# Minibinder variants against a Roadblock/LAMTOR2 domain protein

The target is a Roadblock/LAMTOR2 domain-containing protein from Oceanospirillaceae.

Target sequence: MSDLLGSVDKEGLVLCSCVLKGKQVVTSSFGKKVRNHETIAKQTFSYIFLNVSKHKSKHNEAHLEIGDKRLSGFLLKADTVLVCLSDKETSVTQVRAHIKQIQSKVLQAEVERMLA

Starting binder: DVRLYFIDLDPRVRRFLELFALFFATNDKEEKKRYLKLAKEVKEIVKKELDDESMKEMVELAFEDIEKSASQ

Every structure and every effect on binding described here is a computed prediction, not a measurement.

## 1. Y5E

Binder Y5, on the first strand, pairs its backbone with target H63, lies against H63 and E65, and hydrogen-bonds to E65. The mutation Y5E is predicted to impair binding, so the starting sequence remains the working design. The backbone pairing survives, but the new carboxylate sits near that of target E65. Charge repulsion is the likely cost.

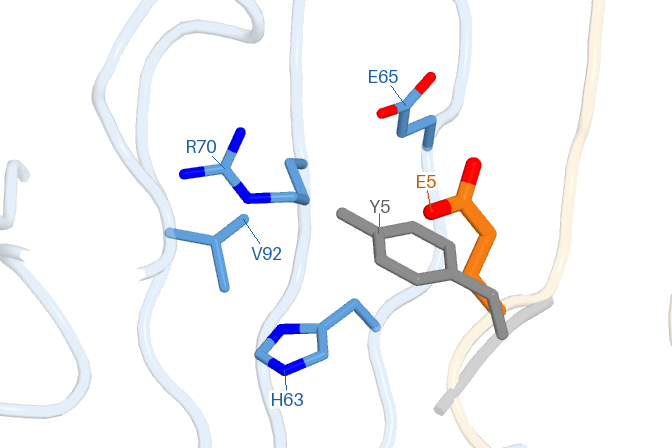
Y5E beside target H63, E65, R70 and V92, with the old side chain gray, the new one orange and target residues blue. The close-ups each come from a single predicted structure, whose polar contacts are dashed; a bond that most other predictions lack is treated as absent in the text.

## 2. I7A

I7A shortens a binder loop residue that rests on target V52 and A62. The variant is level with the working design by the score and is not kept. Alanine only grazes target H59, which suggests that the bulk of isoleucine brings little net benefit here.

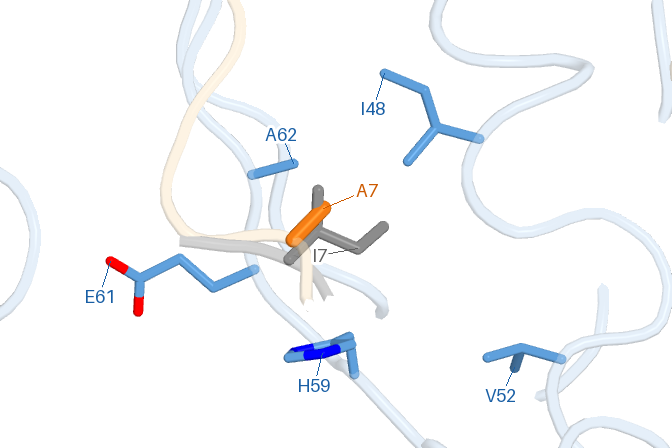
I7A with target I48, V52, H59, E61 and A62.

## 3. V2E and L17I

Binder V2, on the strand, lightly touches target L64, E65 and I66, while binder L17, in the first helix, brushes target I48. Together, V2E and L17I are predicted to impair binding severely, and no reliable bound arrangement emerges. Glutamate may be repelled by target E65, or the branched isoleucine may suit the helix poorly; the two effects cannot be separated.

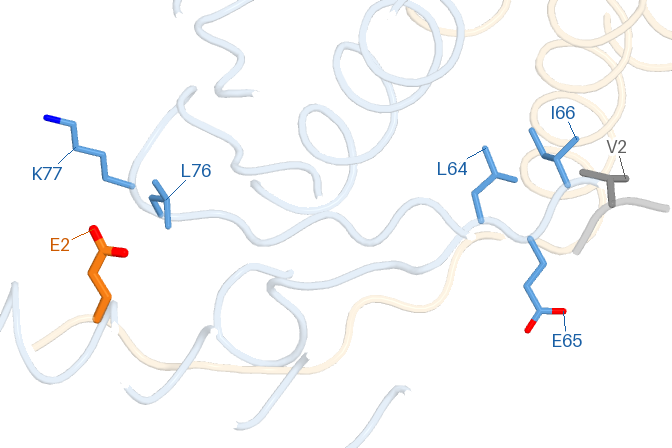
V2E laid onto the earlier design's pose, near target L64, E65 and I66.

## 4. A21Q and A62V

This variant enlarges two binder alanines: A21, in the first helix against target L64, and A62, in the third helix against target Y47. It is far inferior by the score, and the binder cannot be placed with confidence. Crowding at either position could keep the helices from settling onto the target.

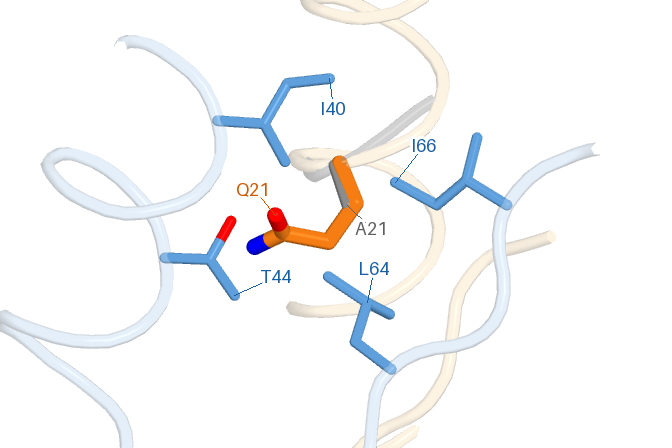
A21Q overlaid on the earlier design's pose, with target I40, T44, L64 and I66.

## 5. L4R and S54D

L4R replaces a binder strand residue nestled against target I48 and L64, and S54D alters a third-helix residue that skims target K54. Predicted binding is greatly impaired, with no dependable pose. Forcing a charged arginine into a hydrophobic patch seems the likelier cause, although neither mutation is tested alone.

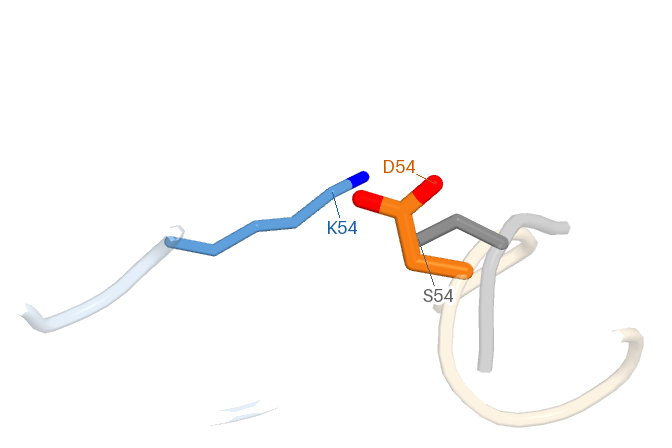
S54D placed on the earlier design's pose, beside target K54.

## 6. D1H and A21Y

At the binder's N-terminus, D1 forms a backbone hydrogen bond with target G67; binder A21 sits against target L64. Combining D1H with A21Y gives a variant that is much inferior by the score and has no trustworthy docked position. A tyrosine ring may not fit where a methyl group does, but a contribution from the histidine cannot be excluded.

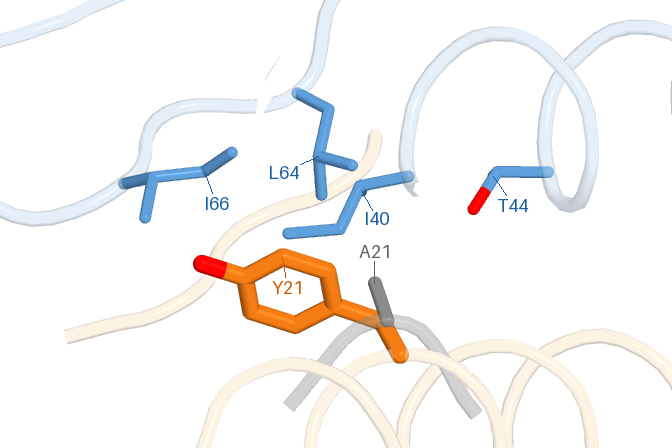
A21Y among target I40, T44, L64 and I66.

## 7. D1W and V13N

D1W changes the binder residue bonded to the backbone of target G67, and V13N changes a first-helix residue with no persistent target contact. The pair is predicted to impair binding. Tryptophan keeps the backbone bond and asparagine finds no steady partner, so the contacts at these positions do not explain the decline.

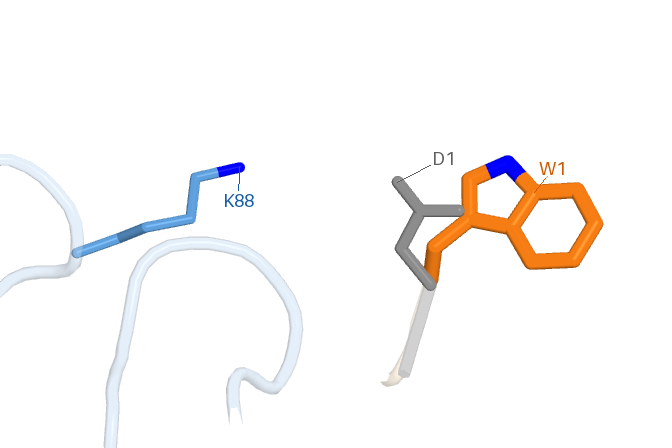
D1W near target K88.

## 8. V13N

Here V13N is made alone, replacing a binder valine that has no lasting contact with the target. The variant is inferior by the score, so this mutation could account for the previous result. Asparagine now hydrogen-bonds to target Y47, but binder I7 loses its packing with target A62, as does binder A21 with target L64. Asparagine is a poor helix former and may unsettle the binder by more than the new bond repays.

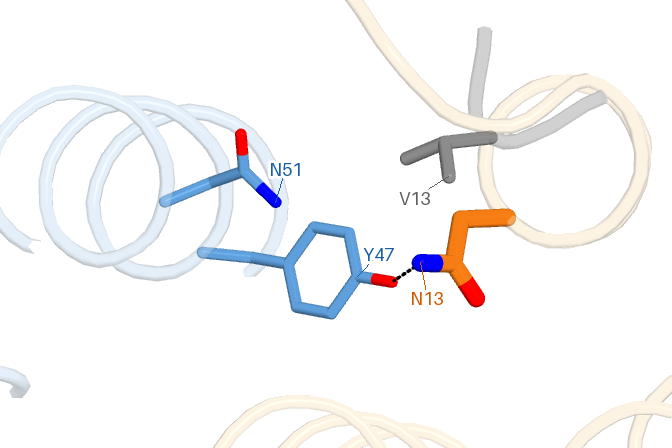
V13N with target Y47 and N51.

## 9. D1T

D1T puts threonine at the binder's N-terminus, where aspartate bonds through its backbone to target G67. Predicted binding is essentially unchanged, and the working design keeps D1. The bond persists, as expected for an interaction that needs no particular side chain.

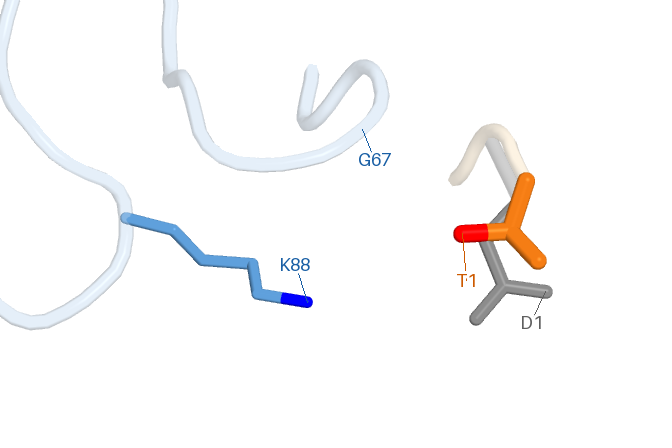
D1T with target G67 and K88.

## 10. R3K

Binder R3 pairs its strand backbone with target E65, and R3K retains its positive charge. The score barely separates this variant from the working design, which stays as it is. Lysine makes the same backbone bond and appears to be an adequate substitute.

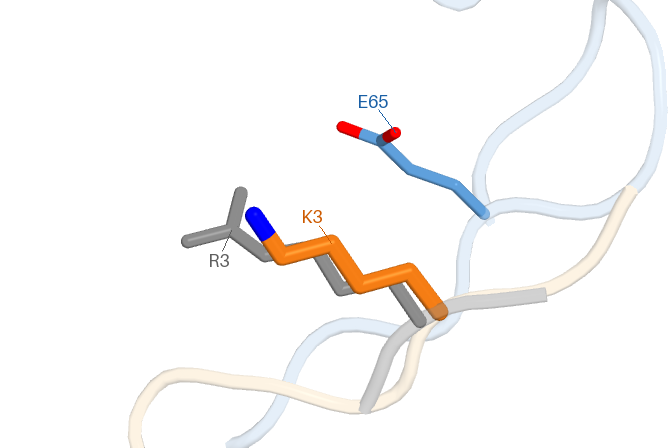
R3K opposite target E65.

## 11. Y5R and M55Q

Y5R removes the binder ring lying on target H63 and E65, while M55Q replaces a third-helix methionine that touches target N51. The combination is neutral by the score and is not adopted. Arginine keeps the backbone pairing and forms a salt bridge with target E65, and glutamine meets target H55. The contrast with Y5E fits the idea that negative charge is unwelcome at binder position 5, though M55Q could mask a gain or a loss.

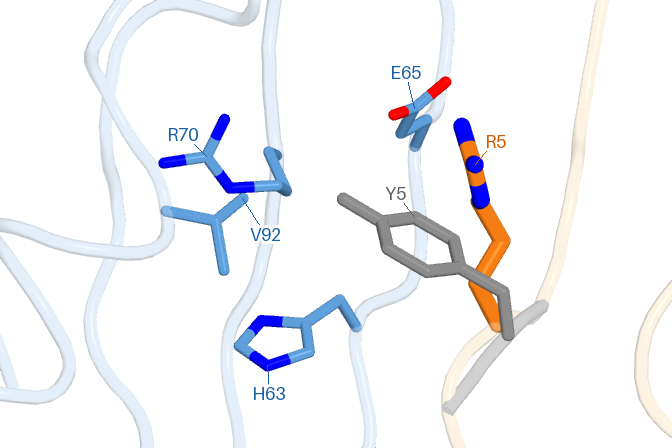
Y5R facing target H63, E65, R70 and V92.

## 12. I7V

I7V trims one carbon from the binder loop residue that contacts target V52 and A62. It is predicted to improve binding and enters the working design. Valine stays on target A62 and engages H59 in place of V52. Since alanine brings no gain, an intermediate size may let the loop settle while still reaching the target surface.

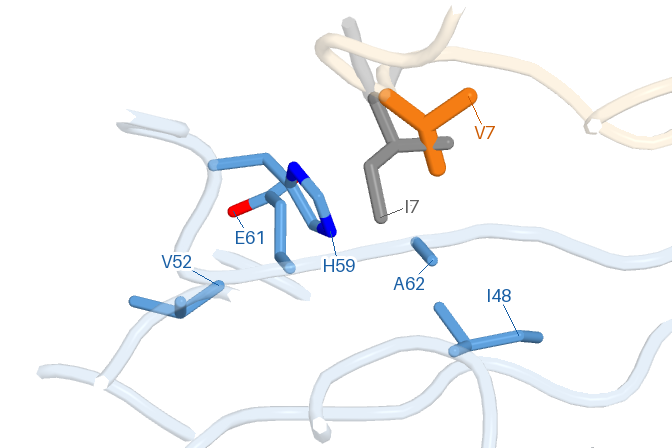
I7V amid target I48, V52, H59, E61 and A62.

## 13. L9F

In the same binder loop, L9 leans on target H59. The L9F variant is superior by the score and becomes the working design. Phenylalanine holds on to target H59 and also reaches I48, so the larger ring probably fills hydrophobic space between the target's loop and helix.

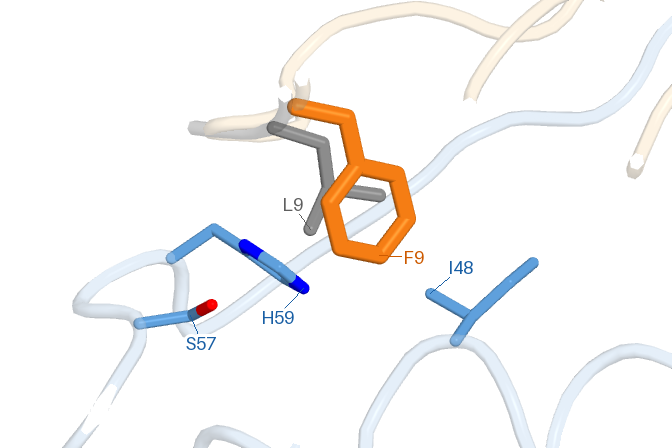
L9F with target I48, S57 and H59.

## 14. R3Q and L17Y

In the working design, binder R3 makes both a backbone bond and a salt bridge with target E65, and binder L17 lightly contacts target T44, Y47 and I48. R3Q with L17Y is predicted to impair binding and is dropped. Glutamine keeps only the backbone bond. Tyrosine presses against target Y47 and I48, while binder A25 loses its packing with target I40. Either the missing charge pair or a helix nudged by the ring could be responsible.

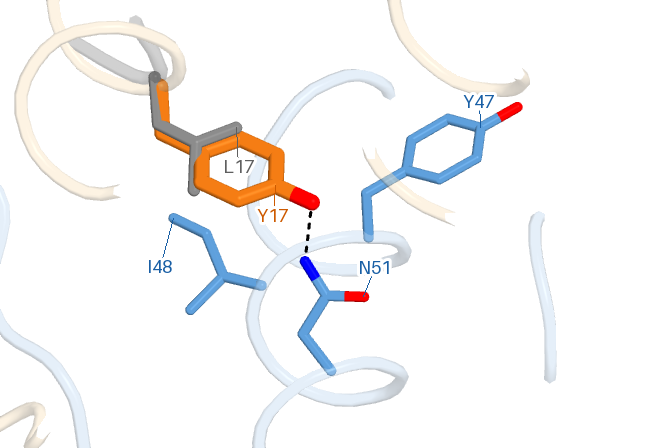
L17Y beside target Y47, I48 and N51.

## 15. Y5T and A25G

Y5T replaces the binder tyrosine on target H63 and E65, and A25G removes a first-helix methyl group touching target I40 and I66. The variant is superior by the score, and both mutations are carried forward. Threonine preserves the strand pairing and adds a hydrogen bond to the backbone of target H63, while glycine only brushes target N36 and I40. Threonine's preference for strands may help, as may relief of crowding at binder position 25, but neither can be credited alone.

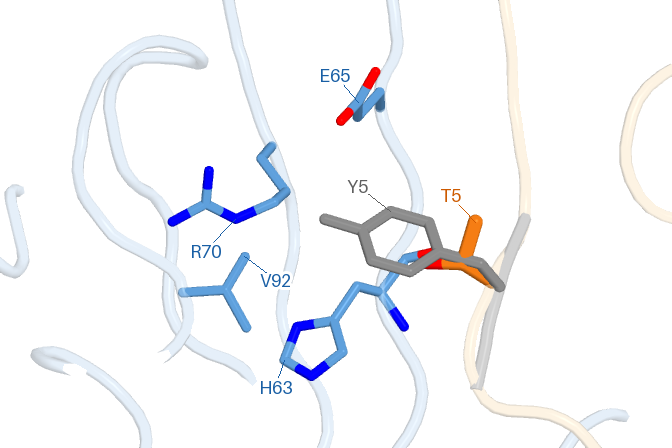
Y5T alongside target H63, E65, R70 and V92.

## 16. F6G

F6G strips the side chain from a binder loop residue resting on target H63. Predicted binding holds steady, and the working design retains F6. Glycine makes only glancing contact with target H59, E61 and H63. The ring may contribute little, or new contacts elsewhere, such as binder V2 against target L64, may offset its loss.

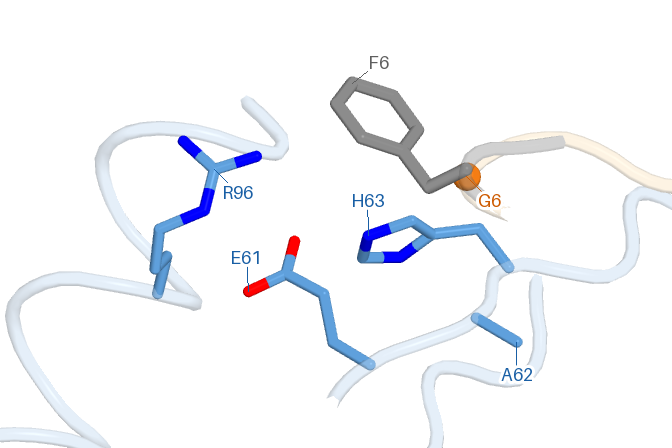
F6G with target E61, A62, H63 and R96.

## 17. A21I

Binder A21 now lies just within reach of target I40, T44, L64 and I66. On its own, A21I is predicted to impair binding sharply. Isoleucine does pack against target I40, T44 and L64, but binder D8, L22 and M55 lose their respective contacts with target H59, I66 and N51. The larger side chain probably acts as a wedge, a reading consistent with the variants containing A21Q and A21Y.

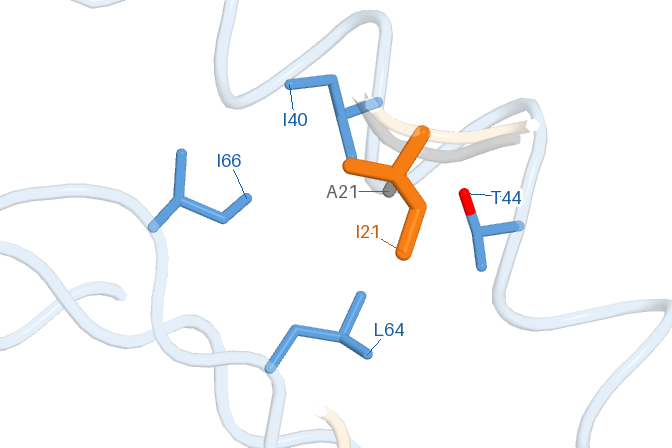
A21I among target I40, T44, L64 and I66.

## 18. T5V and L17P

T5V replaces the binder threonine bonded to the backbone of target H63, and L17P replaces the helical leucine that grazes target T44, Y47 and I48. This variant is far inferior by the score, and its placement on the target is uncertain. Proline probably disrupts the first helix, though loss of the threonine hydroxyl may add to the damage.

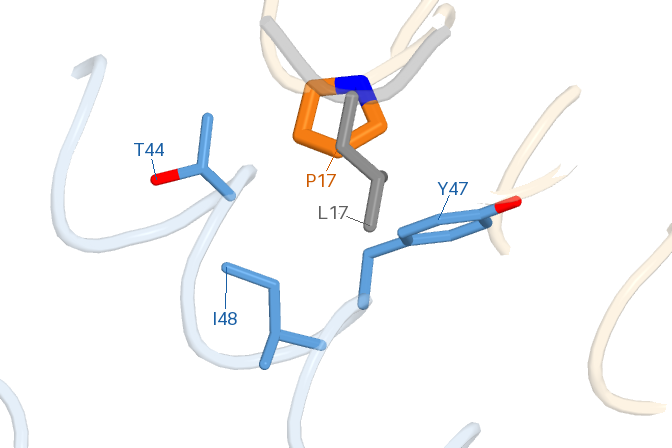
L17P near target T44, Y47 and I48.

## The resulting design

The best design is variant 15, which carries Y5T, I7V, L9F and A25G. It is far superior to the start by the score, and its interface is predicted with confidence.

Final binder: DVRLTFVDFDPRVRRFLELFALFFGTNDKEEKKRYLKLAKEVKEIVKKELDDESMKEMVELAFEDIEKSASQ

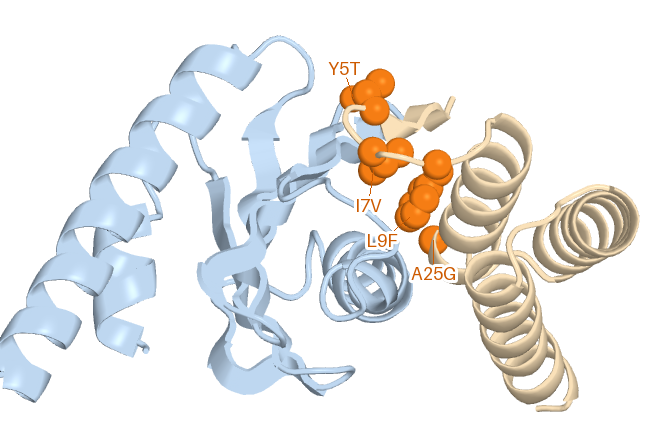
The whole final complex, with the target pale blue, the binder pale orange and side chains that differ from the start as orange spheres.

## What this target wants from a binder

The predictions favor a binder that pairs with the target's strand, using the backbones of binder positions 1, 3 and 5 to bond to target G67, E65 and H63. Position 1 accepts aspartate or threonine, and position 3 arginine or lysine. Binder L4 supplies a hydrophobic side chain for target I48 and L64. Threonine is favored at position 5, at least alongside glycine at 25.

In the binder's loop, the preferred residues are a compact valine at 7, against target H59 and A62, and an aromatic ring at 9, spanning target I48 and H59. The ring at 6 appears dispensable.

The binder's helices cover the target helix: binder F20 and F24 lie around target Q43, and binder F20, M58, A62 and D65 surround target Y47. Binder D65 also forms a salt bridge with target K23. These contacts are modelled but not individually tested.

The clearest thing to avoid is bulk at binder position 21, where alanine is favored. The predictions also disfavor glutamate at 5 and asparagine at 13, and paired mutations suggest avoiding charge at 4 and proline at 17. An added contact appears useful only when the rest of the interface stays seated.